Interviewer: The target is an ArsR family transcriptional regulator from Clostridia, with the sequence MITMNHIETIKALGDNTRFKIIELLISHDYCVGALANNLGLTKAAVSQHLKVLRQAGIVWGEKRGYFTHYTVNKEVLKELSELFFELHKQSRVENTTCNKGCHNK

The starting minibinder is NYYEEPKEKLENFLKNRTEETRKSALDLYEDIYDETEITIKALKDDGLDPEENERIAIEMKQAIKIIKALS

Predicted complex (target, then binder):
Amino acid sequence: MITMNHIETIKALGDNTRFKIIELLISHDYCVGALANNLGLTKAAVSQHLKVLRQAGIVWGEKRGYFTHYTVNKEVLKELSELFFELHKQSRVENTTCNKGCHNK
Amino acid sequence: NYYEEPKEKLENFLKNRTEETRKSALDLYEDIYDETEITIKALKDDGLDPEENERIAIEMKQAIKIIKALS
Repeated sequence: MITMNHIETIKALGDNTRFKIIELLISHDYCVGALANNLGLTKAAVSQHLKVLRQAGIVWGEKRGYFTHYTVNKEVLKELSELFFELHKQSRVENTTCNKGCHNK
Repeated sequence: NYYEEPKEKLENFLKNRTEETRKSALDLYEDIYDETEITIKALKDDGLDPEENERIAIEMKQAIKIIKALS
């Protein structure tokens, strides 16, 4: 069963740019400037996307010298994969079909 | 993704006043200033204390003014 925390996480990941940011941060130790360069976006635009990801608990920033670098919270990704896998494994409840003859168009 | 030391870039410019060394120092200081302002905003958005980064931003802005002004 998907919980409210999982829904907010899915909403945060359900954006083309934010998903690309996650893919880059999985592979690289990037700051906002590096992300902006790789994505062809402004630093302001990337910063707003990172705010959404940060507030959903999907990434966190750490200061490395003068630059803040971002890390993906892989436990969140693991929890989502387990949720989706459990949904995949679930079977229909047997002998409990809808008897009302839902529409046939 | 390497961090660089701004003091070394500034010292190089101060010792050898060329447009190349000026640009090298200025590019790094402006990059750090921009990054620091983004970090300040992120900290404020998250209800965290930005004071250390606000001090850094002031120092970077002051250094940028000096680097641009020196002949």

Designer: Every structure and binding outcome here is a computational prediction rather than a measurement.

Interviewer: The first trial makes Y2D and E30Q, in the binder's first and second helices. Neither old residue has a steady hold on the target. Is predicted binding enhanced?

Designer: No, it is essentially unaltered, so the starting design remains the parent, the best so far. Asp2 meets the target's Phe67 and hydrogen-bonds to its His69, with no evident payoff. Gln30 makes no lasting contact.

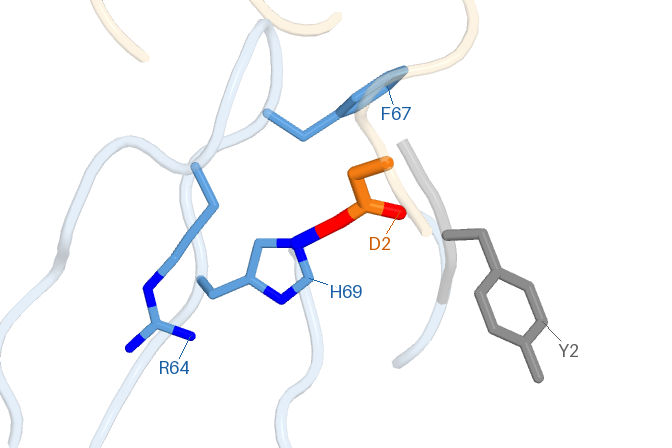
Y2D near the target's Arg64, Phe67 and His69, with the old side chain gray, the new one orange and target residues blue. Dashes in these pictures mark polar contacts in a single prediction; the text goes by what most predictions agree on, which may be fewer bonds.

Interviewer: Next come K41A and L43D in the second helix. Binder Lys41 sits near the target's like-charged Lys51, while Leu43 has no steady contact. Is this predicted to strengthen or weaken binding?

Designer: Neither; predicted binding stays about the same, and the parent stands. Neither new residue engages the target, so the repulsion removed may be minor.

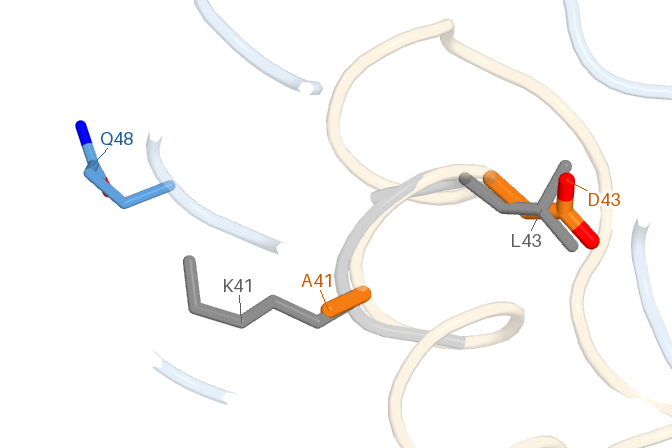
K41A and L43D with the target's Gln48.

Interviewer: In that helix, Asp31 forms a salt bridge with the target's Lys43 and touches its Phe67. Asp45 lies against the target's Lys51 and pairs with its charge. How does binding shift with D31Q and D45Y?

Designer: The prediction shifts far downward, with no reliable bound arrangement. Both replacements remove a negative charge facing a lysine, a likely cost, though I can't apportion it.

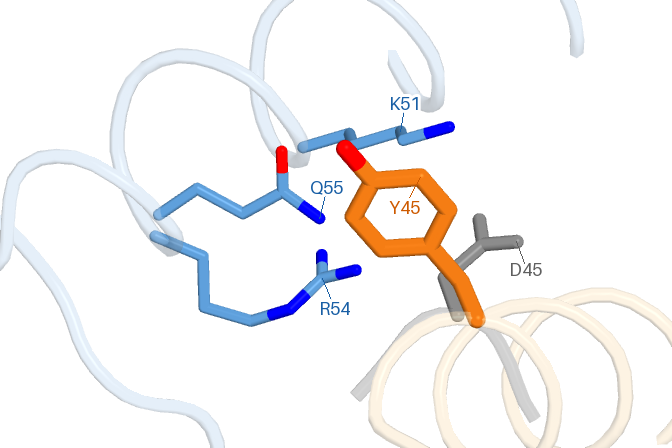
D45Y overlaid on the parent's pose, with the target's Lys51, Arg54 and Gln55.

Interviewer: Now P6L, D31E, T36I and K41Y. Pro6, in the first helix, rests on the target's Tyr66, which Thr36 only grazes. Asp31 and Lys41 face the target's lysines as before. What is the impact on binding strength?

Designer: Predicted strength decreases sharply, and the binder's placement becomes uncertain. Every new side chain is larger, so crowding is plausible, but no single replacement can be blamed.

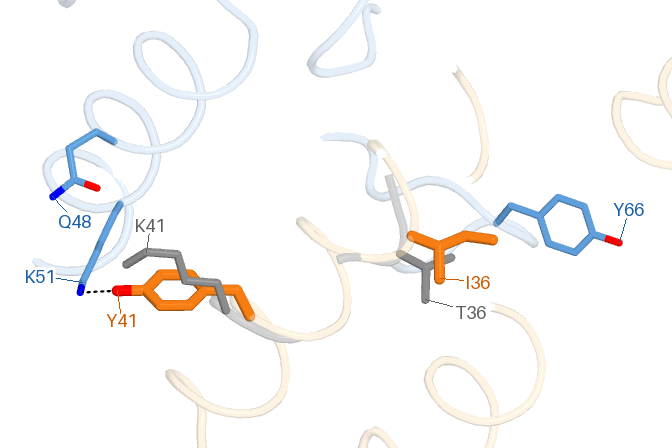
K41Y and T36I with the target's Gln48, Lys51 and Tyr66.

Interviewer: Toward the second helix's end, Ala42 brushes the target's Arg54, and Asp46 makes a salt bridge to it. Up, down or flat after A42I and D46S?

Designer: Far down in the prediction, without a dependable pose. Serine cannot supply the charge pairing, and isoleucine may be too bulky beside that arginine.

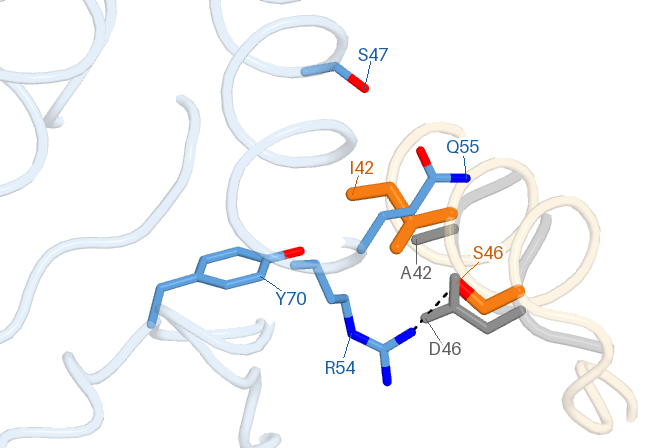
A42I and D46S with the target's Ser47, Arg54, Gln55 and Tyr70.

Interviewer: The next trial combines Y2D, P6A, T36A and N53D. Tyr2 has no steady partner, Pro6 and Thr36 touch the target's Tyr66 to differing degrees, and Asn53, in the third helix, hydrogen-bonds to the target's Lys63. Which way does affinity move?

Designer: Upward, by prediction, and this becomes the parent. Asp53 makes a salt bridge with Lys63. Asp2 settles against the target's Gly65 and Phe67 and hydrogen-bonds to the Tyr66 backbone. Binder Tyr3 now lies on Tyr66 and bonds to the Gly65 backbone, though binder Thr39 loses its hydrogen bond to the target's Thr68.

Ala6 only skims Tyr66, and Ala36 has no steady contact. These smaller residues may let the binder's tip settle onto that target loop, but the replacements share the credit.

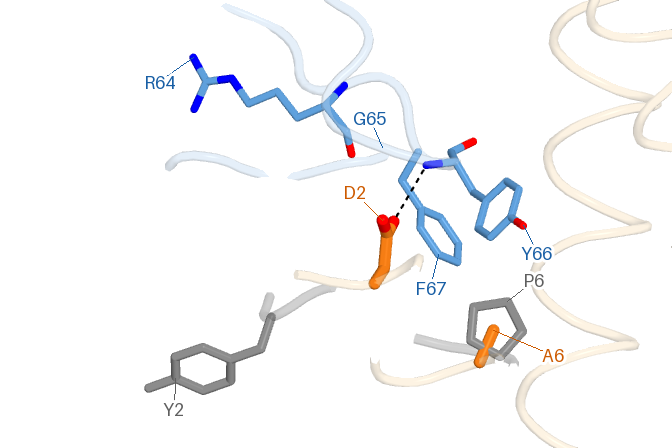
Y2D and P6A, with the old binder overlaid on the new pose, beside the target's Arg64, Gly65, Tyr66 and Phe67.

Interviewer: Then D2P, K15E, E35D and M60K. Asp2 holds that loop, and Lys15, in the first helix, has no steady contact. Glu35, in the second, touches the target's Phe67 and hydrogen-bonds to its Thr68 backbone. Met60, in the third, grazes the target's Tyr66. Is binding enhanced?

Designer: No, it is predicted to be greatly diminished, with no trustworthy pose. Putting a charge beside the Tyr66 ring could be costly, but this trial cannot separate the causes.

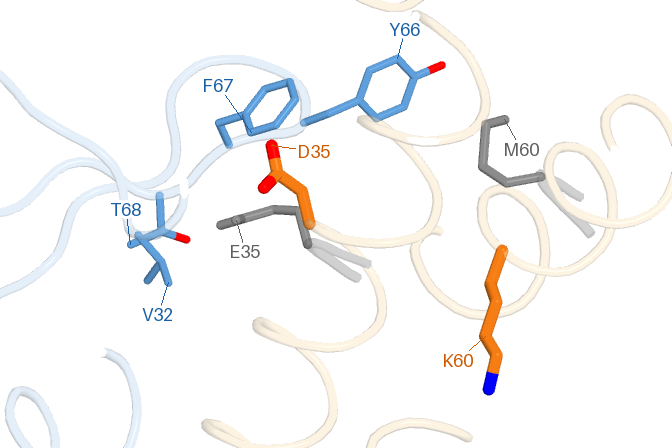
E35D and M60K overlaid on the parent's pose, with the target's Val32, Tyr66, Phe67 and Thr68.

Interviewer: Binder Tyr3 lies against the target's Gly65 and Tyr66, bonding to the Gly65 backbone, and Glu52, in the third helix, just reaches the target's Lys63. Do Y3D and E52R strengthen or weaken binding?

Designer: They are predicted to weaken it greatly. Asp3 makes no steady contact, neighboring Asp2 loses its hold too, and Arg52 puts positive charge near Lys63. Losing the aromatic ring and adding repulsion probably both hurt.

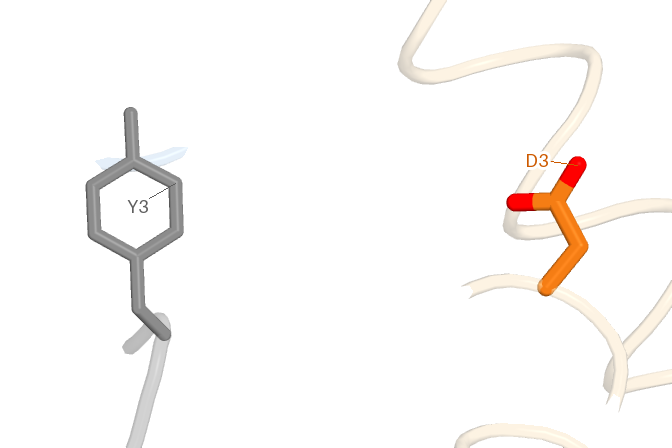
Y3D, with the old binder overlaid on the new pose and no target residue close enough to draw.

Interviewer: Take D2P and E35D on their own. Asp2 still holds the target's loop, and Glu35 its Phe67 and Thr68 backbone. How does binding shift, if at all?

Designer: It shifts upward in the prediction, giving a new parent. Pro2 keeps only the Gly65 contact, while Asp35 preserves what glutamate did. Binder Thr39 regains its bond to Thr68 and Met60 rests on Tyr66, although Ile38 and Asp45 no longer press against the target's Lys43 and Lys51, respectively.

The shorter acid may let the helix sit closer. This also implicates K15E, M60K or both in the earlier predicted loss.

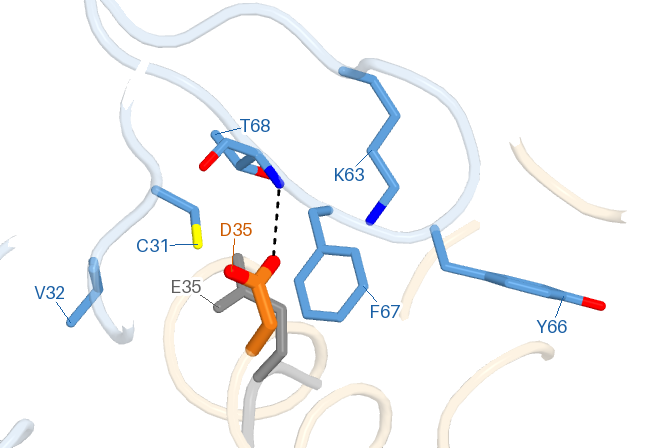
E35D with the target's Cys31, Val32, Lys63, Tyr66, Phe67 and Thr68.

Interviewer: In the second helix, Ile32 nestles against the target's Tyr66 and Phe67, and Asp34 forms a salt bridge with its Lys43. What impact do I32L and D34T have?

Designer: Predicted binding strength decreases steeply, and no convincing complex emerges. Threonine gives up the charge, and leucine, branching differently, may fit the aromatic rings less well.

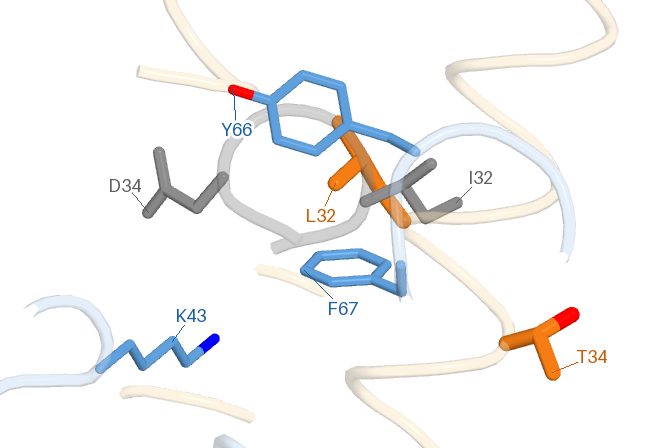
I32L and D34T with the target's Lys43, Tyr66 and Phe67.

Interviewer: Binder Pro2 touches the target's Gly65, and Asp45 pairs with its Lys51. Up, down or flat after P2D and D45E?

Designer: Up, as modelled, and both carry forward in the new parent. Asp2 lies along Gly65, Tyr66 and Phe67 and restores the Tyr66 backbone bond. Glu45 rests against Lys51 and forms salt bridges to it and the target's Arg54, presumably through its longer reach. Binder Ile38 also regains the target's Lys43. Either replacement could drive the gain.

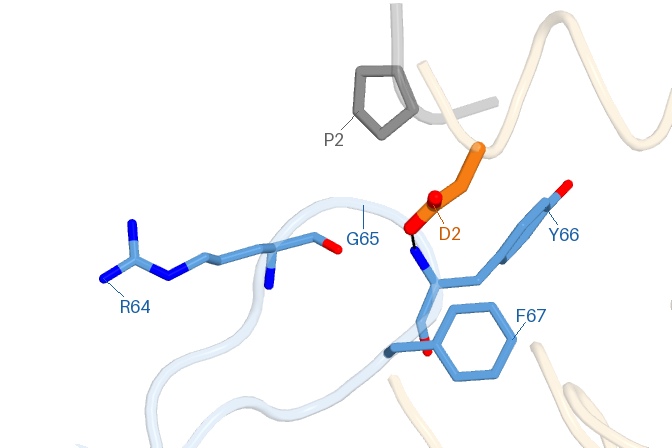
P2D with the target's Arg64, Gly65, Tyr66 and Phe67.

Interviewer: With Asp2 on that loop, and Asp31 against the target's Lys43 and Phe67, which way does affinity move with D2Y and D31S?

Designer: Downward, the prediction says. Tyr2 keeps only Gly65, and Ser31 keeps Phe67 but loses the salt bridge. Binder Ala6 gains contact with Tyr66, apparently too little to offset the lost polar interactions.

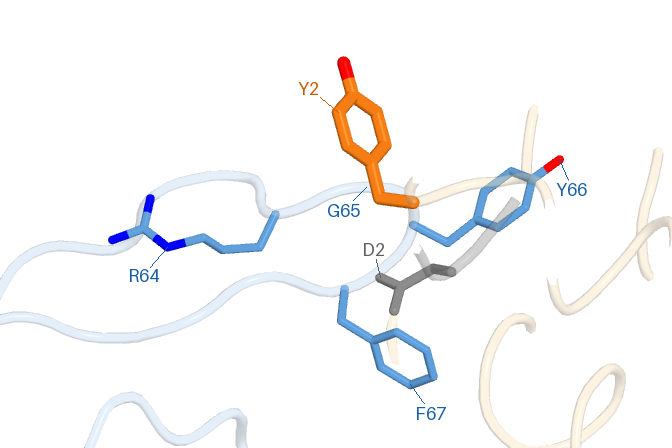
D2Y with the target's Arg64, Gly65, Tyr66 and Phe67.

Interviewer: Suppose D2Y comes with D46E instead. Asp2 holds the loop, and Asp46 pairs with the target's Arg54. Is binding enhanced?

Designer: No, predicted binding is much diminished, and the pose is unresolved. Glutamate keeps the charge, so length may matter at position 46, though the loss of Asp2 clouds that inference.

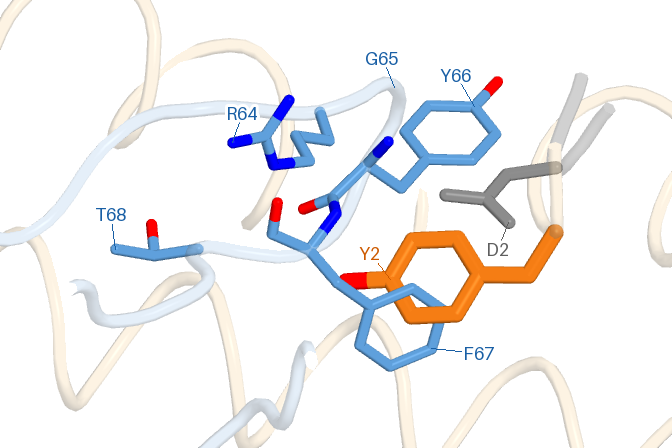
D2Y overlaid on the parent's pose, with the target's Arg64, Gly65, Tyr66, Phe67 and Thr68.

Interviewer: Tyr3 rests on the target's Gly65 and Tyr66, and Glu45 bridges its Lys51 and Arg54. Do Y3I and E45I strengthen or weaken binding?

Designer: They are predicted to weaken it severely, leaving no credible placement. Isoleucine offers neither a flat ring for the loop nor a charge for the basic patch, and either loss could matter.

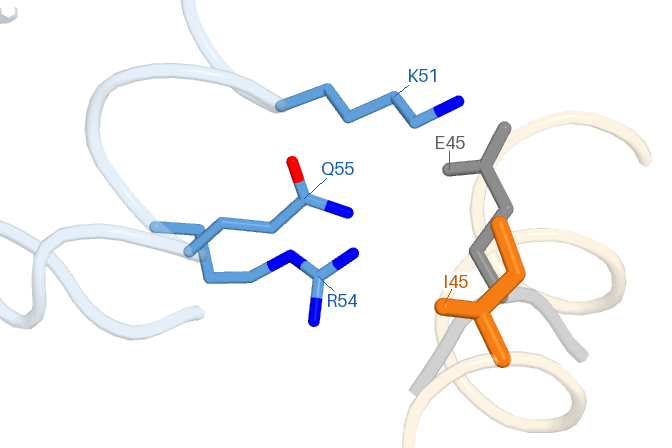
E45I with the target's Lys51, Arg54 and Gln55.

Interviewer: Ala42 lightly contacts the target's Arg54, and Ile56, in the third helix, sits on its Tyr66. How does binding shift with A42E and I56Y?

Designer: Far downward in the prediction. Glu42 makes a salt bridge with Arg54 and a hydrogen bond with the target's Tyr70, Tyr56 still meets Tyr66, and binder Asp34 presses closer to the target's Lys43. Yet Asp2 loses Gly65 and Tyr66. The extra bulk may pry the binder's tip off the loop, outweighing the new contacts.

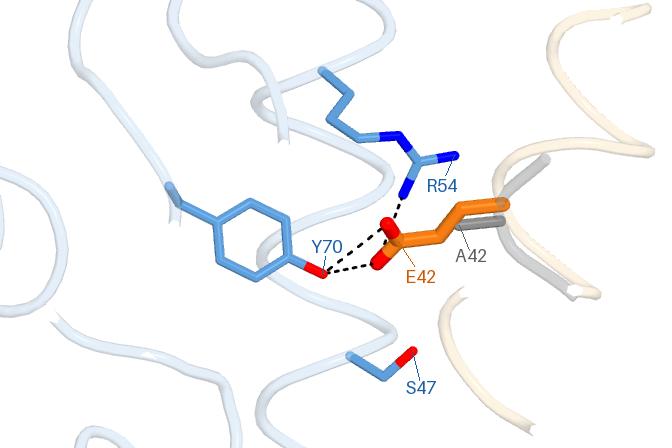
A42E with the target's Ser47, Arg54 and Tyr70.

Interviewer: Ile38, midway along the second helix, fits against the target's Val32 and Lys43, and Ile56 against its Tyr66. What is the impact of I38Y and I56V?

Designer: Predicted binding strength decreases greatly. Tyr38 leaves Val32, lying against the target's Lys43, Ala44 and Ser47 and bonding to the Ala44 backbone. Val56 hardly reaches Tyr66, and Asp2 again loses Gly65 and Tyr66. One side chain seems too large and the other too small.

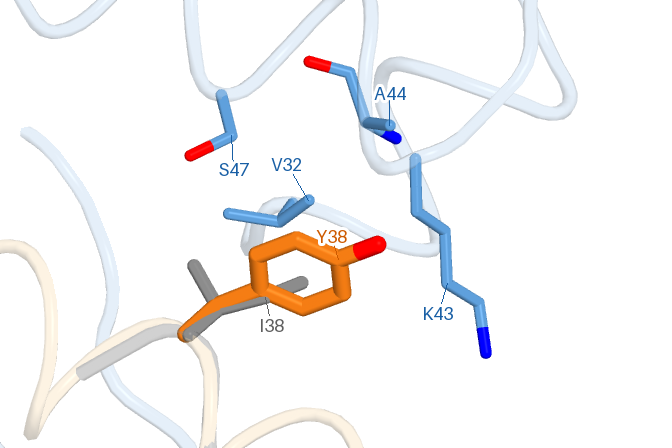
I38Y with the target's Val32, Lys43, Ala44 and Ser47.

Interviewer: Which design is best overall?

Designer: The parent carrying Y2D, P6A, E35D, T36A, D45E and N53D, which is predicted to bind far better than the start, with a confidently modelled interface. Its sequence is NDYEEAKEKLENFLKNRTEETRKSALDLYEDIYDDAEITIKALKEDGLDPEEDERIAIEMKQAIKIIKALS

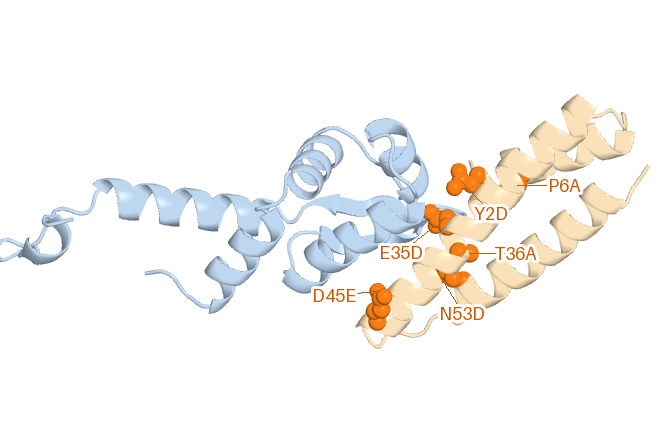
The final complex, with the target pale blue, the binder pale orange and side chains that differ from the start as orange spheres.

Interviewer: What does this target want from a binder?

Designer: The predictions favor acids facing its positive residues: binder Asp31 and Asp34 at Lys43, Glu45 at Lys51 and Arg54, Asp46 at Arg54, and Asp53 at Lys63. They also favor snug nonpolar contact, with binder Tyr3, Leu28, Ile32, Ile56 and Met60 around the target's Tyr66 and Phe67, and Ile38 on its Val32. Binder Asp2 and Asp35 hydrogen-bond to the target's backbone at Tyr66 and Thr68, and Thr39 also bonds to Thr68.

Since replacements come in groups, individual preferences are inferences. The predictions argue against neutralizing those salt-bridging acids, placing positive charge near the target's Lys63, losing binder Tyr3, enlarging Ala42, or reshaping the interface isoleucines, even when that offers new contacts.